Pairing a Minibinder with the Strands of Glucosamine-6-Phosphate Isomerase

An exposed β-strand poses a double chemical problem. Its backbone needs hydrogen-bond partners, while its side chains need neighbors of suitable size and polarity. This site on glucosamine-6-phosphate isomerase presented two strands and an adjacent helix, with charged residues scattered among nonpolar ones.

Target sequence: MRLIILDDVSNVAEWSARYVLKKITDFKPGPDNYFVLGLPTGGTPLGMYKKLIEYHQQGKISFKYVKTFNMDEYVALPRDHPESYHYYMWHNFFSHIDIQPENVHILDGNAPDLHAECVQYEKDIKEAGGIHLFVGGIGPDGHIAFNEPGSSLASRTRLKTLAQETLEANARFFDNDIKKVPKEALTVGVGTVMDAQEVRICYGFVDSYK

Starting binder, 76 residues: MTTEDKIVEELKKLGFKEVDDKEHSQGFPPSKLRTLSIPESYAEPEKDNKLLKKIAKIAKRLYKNESVFVIISIDD

Computed backbone of the complex, before any changes:
């Protein structure tokens, strides 16, 4: 394990974006060989997404032959809701780059069979050839996505009931009304993340819940 | 002593060593970027989770005084 310590959040964003740029560029994605990228949500990665959009606008990177997989999504939250991770990813990143919509993978929290959705998500990762680079966020308690510390090492993508602490922390995004906060999420497991060829986890000390 | 120096000292107590790692600098000068490494014995993701929690706790405790950010790299 290697730790890279930077002196401010803008440098974390820049470092992360330069690293993603380097890994995609060195891989040379094409129609026969897609780069598979795992992506986070929340406040920490916004700076990275802005830098990646800038590099794309400058012609330094293309996402045409990139496949993406997000870590989680709320159950029973409309996908056009401003707090859905589907909305977050499209609003902050995917709509600003040349990724093909069919190559974007976000767990469907409104699927009629949530277990089948999770099984299919794991299958889609495997059929894509596995994740080459996973860029994740970490919460102030050391959690990744909705996995509590000490989650099973063999854990895969599954439905998870959110802890009361998480509901309380998220209430501010739902009109300060904890009853409006989704109580369940679909989330990748610790095993799912650790199967990636590379994992980079950015810790921001700004509000890690978003 | 800076908050960055305090974080580095706490991480050394966990077994990290400060290293010169040009491959992971991404063009940042040593004045803006420090790299620490711990010997990889983590074929076991559970040990990595426990270590990540300790790192997050150290960083949260010290962050309130200054802005310091940590990138955790799990590879090799």
């Amino acid at each position: 394990m290697r730790l890279i310590i930077l002196d401010d959040v803008s440098n974390v964003a820049e470092w992360s974006a330069r690293y993603v740029l380097k890994k995609i560029t060195d891989f040379k994605p094409g129609p026969d060989n897609y780069f598979v990228l795992g992506l986070p949500t929340g406040g920490t990665p916004l700076g990275m997404y802005k830098k990646l959009i800038e590099y794309h606008q400058q012609g330094k990177i293309s996402f045409k032959y990139v496949k993406t997989f997000n870590m989680d999504e709320y159950v029973a939250l409309p996908r056009d809701h401003p707090e859905s991770y589907h909305y977050y990813m499209w609003h902050n990143f995917f709509s600003h780059i040349d990724i093909q919509p069919e190559n974007v993978h976000i767990l469907d929290g409104n699927a009629p069979d949530l277990h089948a959705e999770c099984v299919q998500y794991e299958k889609d990762i495997k059929e894509a050839g596995g994740i080459h680079l996973f860029v994740g966020g970490i919460g102030p308690d050391g959690h990744i996505a909705f996995n509590e510390p000490g989650s099973s090492l063999a854990s895969r993508t599954r439905l998870k009931t959110l802890a009361q602490e998480t509901l309380e922390a998220n209430a501010r995004f739902f009109d300060n009304d904890i009853k409006k906060v989704p109580k369940e999420a679909l989330t990748v497991g610790v095993g799912t993340v650790m199967d990636a060829q590379e994992v980079r986890i950015c810790y921001g000390f700004v509000d890690s819940y978003k | 002593m800076t908050t960055e120096d305090k974080i580095v000292e706490e991480l050394k107590k966990l077994g990290f060593k400060e290293v010169d790692d040009k491959e992971h600098s991404q063009g940042f000068p040593p004045s803006k970027l420090r790299t620490l490494s711990i010997p990889e014995s983590y074929a076991e993701p559970e040990k990595d989770n426990k270590l990540l929690k300790k790192i997050a706790k150290i960083a949260k405790r010290l962050y309130k005084n200054e802005s310091v950010f940590v990138i955790i790299s799990i590879d090799d």

All structures and binding effects described here were computed rather than measured. Each variant was made from the incumbent, the best design up to that point, and compared with it.

1. L51→M and Y63→M replaced binder residues that rested against target M1 and F205, respectively. The variant scored level with the starting design, which remained the incumbent. Each methionine kept its predecessor's partner, suggesting that a flexible nonpolar chain could serve at either contact.

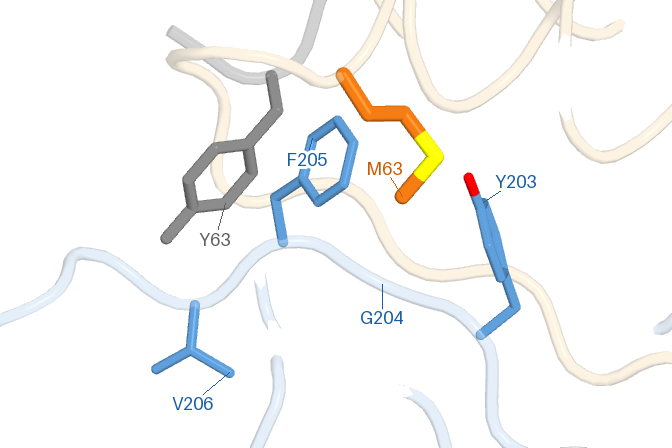
Binder Y63→M, with the old side chain gray, the new one orange, and target Y203, G204, F205 and V206 blue. Each close-up shows one of several predicted models, with close polar atoms joined by dashes; the text counts only contacts that most of the models share.

2. S73→A altered a serine in the binder's second strand that lay against target R2 and R200 and hydrogen-bonded to R200; D76→N altered a terminal residue with no steady contact. The pair was computed to be favorable and was carried forward. A73 lost the bond to R200 but kept the packing and backbone pairing, while N76 hydrogen-bonded to the backbone of target M194, A196 and Q197. This anchoring may explain the gain, although neither mutation was tested alone.

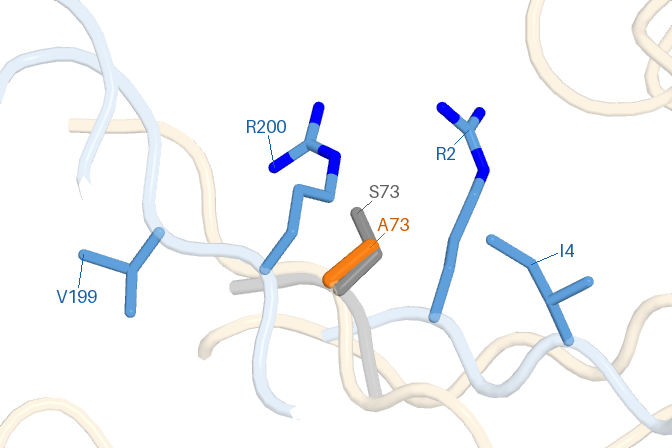
Binder S73→A beside target R2, I4, V199 and R200.

3. A59→L enlarged a helix residue touching target Y203, and I71→V shortened a strand residue set among target I4, L6, V12, W15 and C202. Predicted binding hardly changed, and the incumbent stayed. L59 still met Y203, while V71 exchanged target L6 and V12 for R200. Its intact backbone pairing with target I4 perhaps made the smaller side chain tolerable.

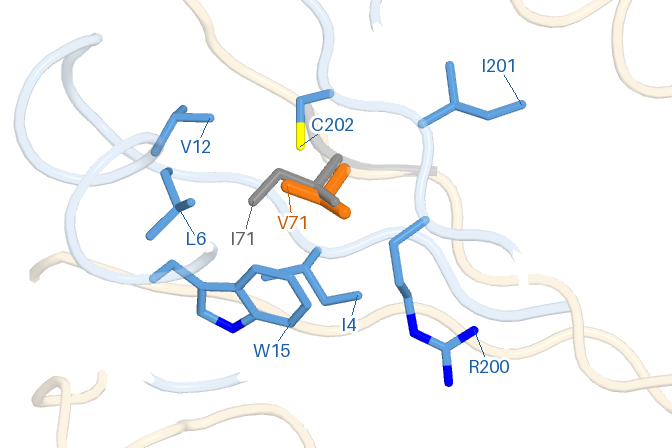
Binder I71→V among target I4, L6, V12, W15, R200 and C202.

4. F16→L and L33→V trimmed two loop residues, the former touching target L3 and the latter target I4 and L6. The model found little difference, so neither was kept. L16 retained its contact and V33 traded target I4 for W15, apparently preserving enough nonpolar packing.

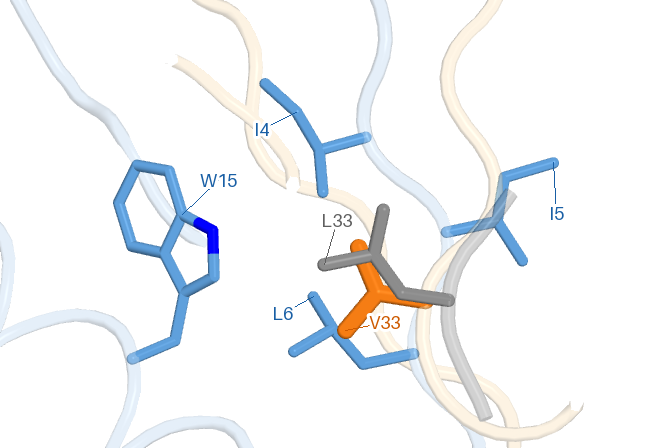
Binder L33→V near target I4, I5, L6 and W15.

5. I38→V shortened a first-strand residue lying against target M1, and A73→G removed the methyl group beside target R2 and R200. The prediction was roughly a tie, leaving the incumbent in place. Both backbone pairings survived. G73 lost its packing, but V38 added target R2 and L3, possibly in compensation.

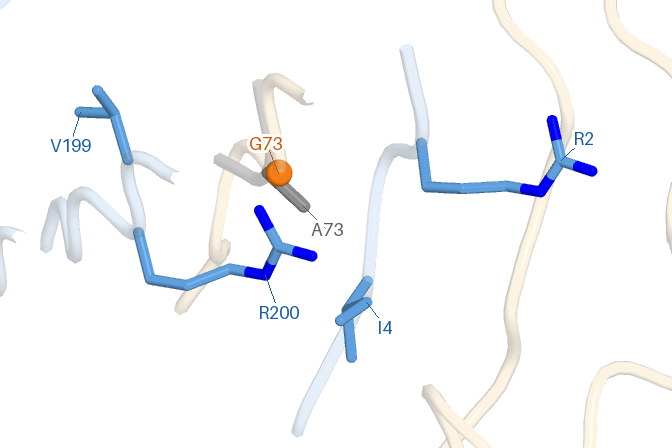
Binder A73→G with target R2, I4, V199 and R200.

6. R34→V changed a residue whose backbone paired with target I5, while I71→M put an unbranched chain in the cluster around target I4, L6, V12 and W15. This variant scored below the incumbent and was dropped. The backbone bonds held, but M71 exchanged target L6 and V12 for R200, and binder L36 lost target I5. Valine at position 71 had made the same exchange without a net penalty, so that shift alone did not explain the result.

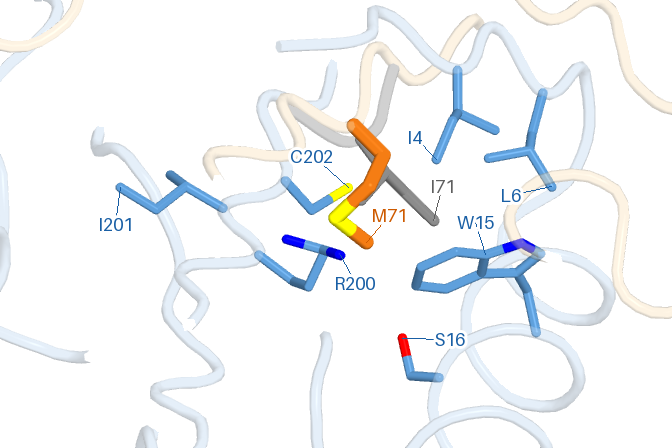
Binder I71→M among target I4, L6, W15, R200 and C202.

7. L33→E introduced a charge where leucine had covered target I4 and L6, and S67→Y enlarged a residue that only grazed target L6 and D7. Together they were predicted to impair binding and were discarded. E33 hydrogen-bonded to target W15 but lost I4, while Y67 remained peripheral. The new bond may not have repaid the cost of stripping water from a carboxylate in nonpolar surroundings.

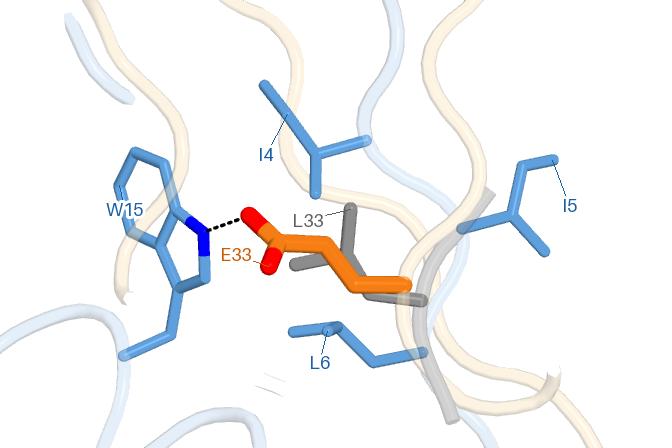
Binder L33→E near target I4, I5, L6 and W15.

8. F69→I removed a ring lying against target D7, D8, V9 and V12; I74→H replaced a side chain touching target M1 and M194. The variant came out about even in the prediction and was not adopted. I69 packed against target L3, I5 and Y203, and binder V68 took over the backbone pairing with target L6, suggesting that the strand had adjusted by shifting register. H74 stayed paired with target V199 and hydrogen-bonded to the M194 backbone.

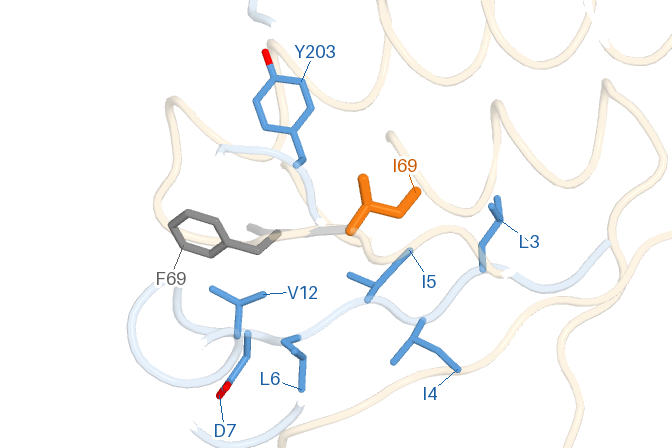
Binder F69→I with target L3, I5, L6, D7, V12 and Y203.

9. F69→Y added a hydroxyl to that same ring, and I72→F enlarged a strand residue touching target M1 and L3. The computed effect was neutral, and the incumbent stood. Y69 kept most of the ring's contacts, while F72 lay against target L3, I201 and Y203. Both retained their backbone bonds, so there appeared to be room for the extra bulk.

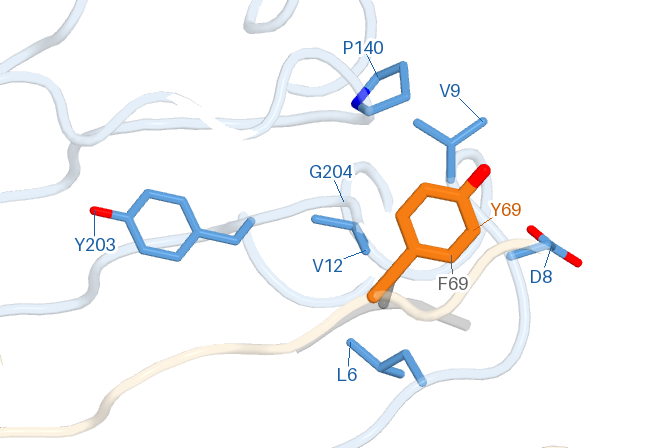
Binder F69→Y beside target L6, D8, V9, V12 and G204.

10. F16→M altered the loop contact with target L3, and H24→Y replaced a histidine that touched target I4 and W15 and hydrogen-bonded to R200. By the model, binding was about as likely as before, so the incumbent was retained. M16 still reached L3. Y24 packed against target R2 and I4 without the R200 bond, and binder D21 lost its salt bridge to R2. New packing by binder I38 and L52 may have offset these losses.

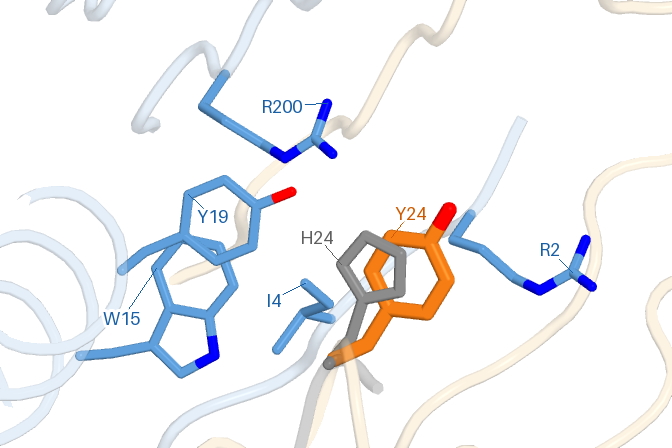
Binder H24→Y among target R2, I4, W15, Y19 and R200.

11. S25→Y changed a loop residue that skimmed target W15, and L52→Q changed a helix residue lacking a steady target partner. The variant scored alongside the incumbent and was set aside. Y25 and Q52 only brushed target W15 and M1, respectively, probably too lightly to matter.

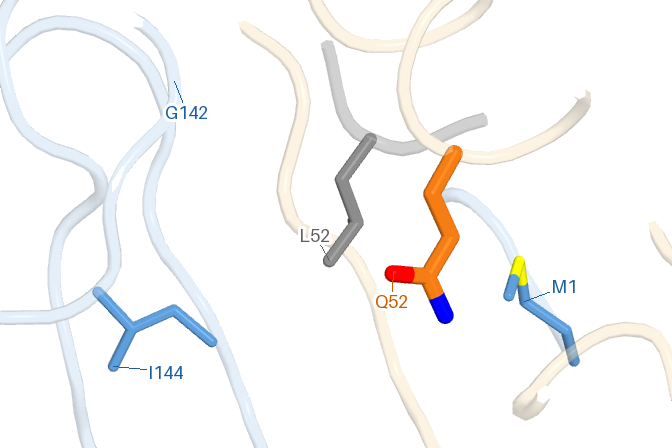
Binder L52→Q with target M1, G142 and I144.

12. V70→M replaced a valine that touched target L3 and I5 and paired with the Y203 backbone; A73→R replaced the alanine beside target R2 and R200. The combination was computed to be unfavorable and was rejected. M70 kept only target I5, and R73 brought its positive charge close to both target arginines. Lost strand pairing and charge repulsion were both plausible causes.

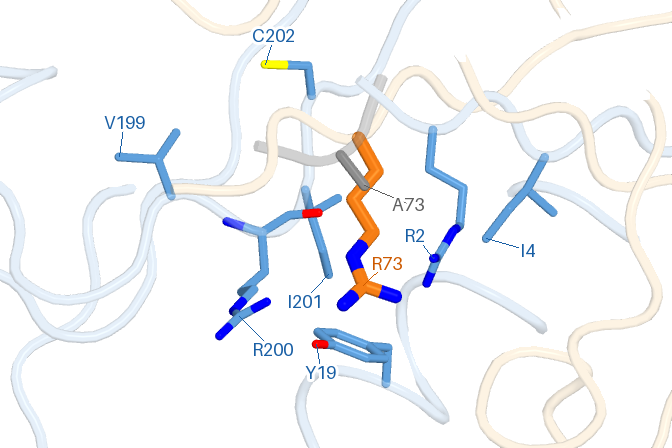
Binder A73→R near target R2, I4, Y19 and R200.

13. I7→F enlarged a first-helix residue with no stable target contact, and P45→I replaced a loop proline resting on target L153. This variant came out ahead in the prediction and became the incumbent. F7 reached target I5, and I45 met target M1. Nearby, binder E40 paired with the M1 backbone and binder Y42 packed against target L153 and M194. The ring's longer reach and a rearranged loop could each have contributed.

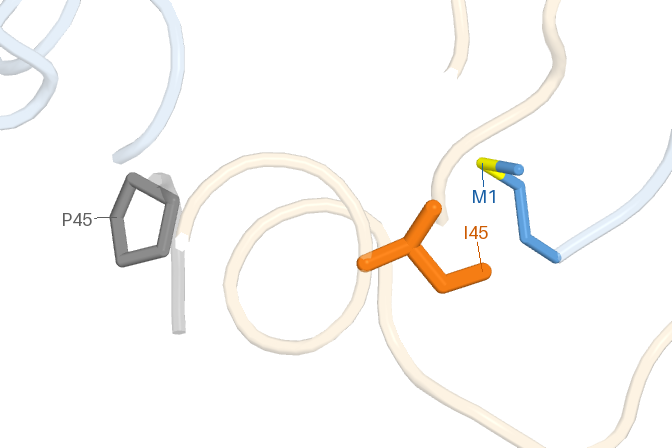
Binder P45→I beside target M1, with the old binder superimposed on the new pose.

14. I71→M and I72→W changed strand neighbors, the former touching target I4, L6, W15, R200 and C202, the latter target M1, L3 and Y203. Predicted binding was essentially unchanged, and neither mutation was retained. M71 exchanged target L6 for I201, while W72 found no new partners despite its size. Methionine at 71 was thus tolerated in this setting, a caution against blaming it alone for variant 6.

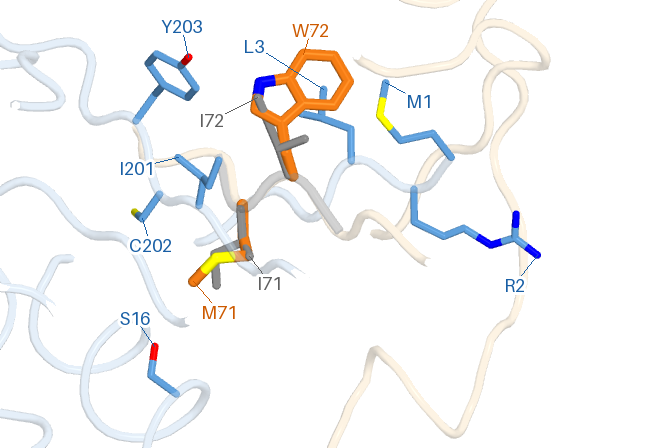
Binder I71→M and I72→W with target M1, L3, I201, C202 and Y203.

15. E4→M removed a helix charge lying against target I5, and T35→V removed a hydroxyl from a strand residue touching target R2. The pair was predicted to improve binding and was kept. M4 extended across target I5, L6 and D7, whereas V35 made only glancing contact with target R2 and L3. Methionine plausibly suited this nonpolar stretch and its neighboring aspartate better than glutamate had, though the two effects were not separated.

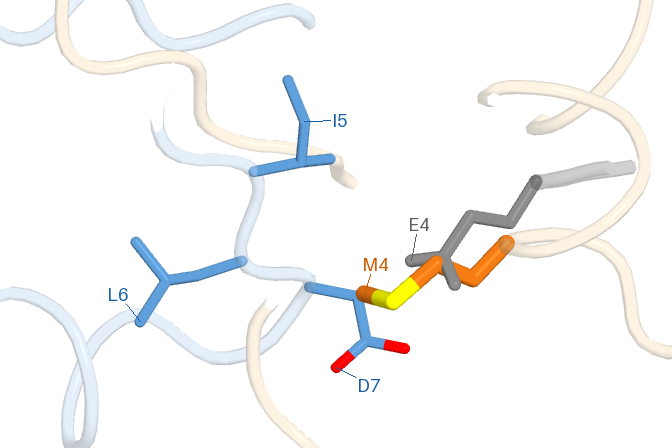
Binder E4→M beside target I5, L6 and D7.

Variant 15 was the best design overall, carrying E4→M, I7→F, T35→V, P45→I, S73→A and D76→N. It scored far above the starting design, and its interface was predicted with confidence.

Final sequence: MTTMDKFVEELKKLGFKEVDDKEHSQGFPPSKLRVLSIPESYAEIEKDNKLLKKIAKIAKRLYKNESVFVIIAIDN

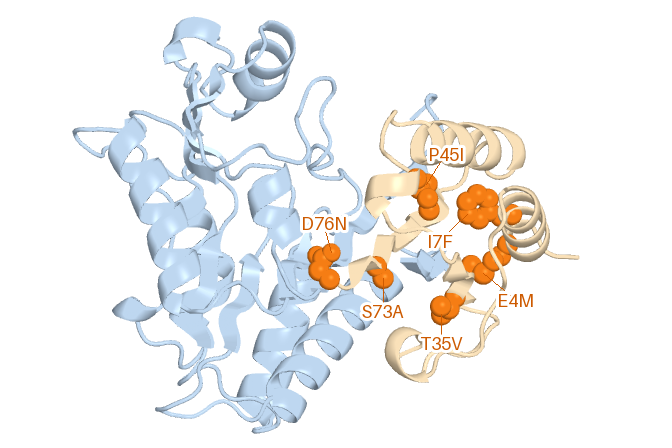
The final complex, with the target pale blue, the binder pale orange, and side chains that differ from the start shown as orange spheres.

The predictions favored a binder built on backbone pairing. Binder residues 34, 36 and 38 followed the target's N-terminal strand, while residues 69 to 74 ran between that strand and the one spanning target V199 to F205. Binder Q26 and F28 covered the target helix around W15 and R18, but were never varied. Nonpolar side chains suited binder positions 33 and 69 to 72, with some latitude in size, although extra bulk brought no evident gain. Position 73 was best kept small.

The favorable mutations came in pairs and lay mostly around this core: methionine at 4 and phenylalanine at 7 over target I5, isoleucine at 45 against target M1, and asparagine at 76 bonding to the target backbone. With the same caution about paired changes, the predictions argued against a carboxylate at binder position 33, a positive charge at 73 beside the target's arginines, and any change that cost position 70 its backbone pairing.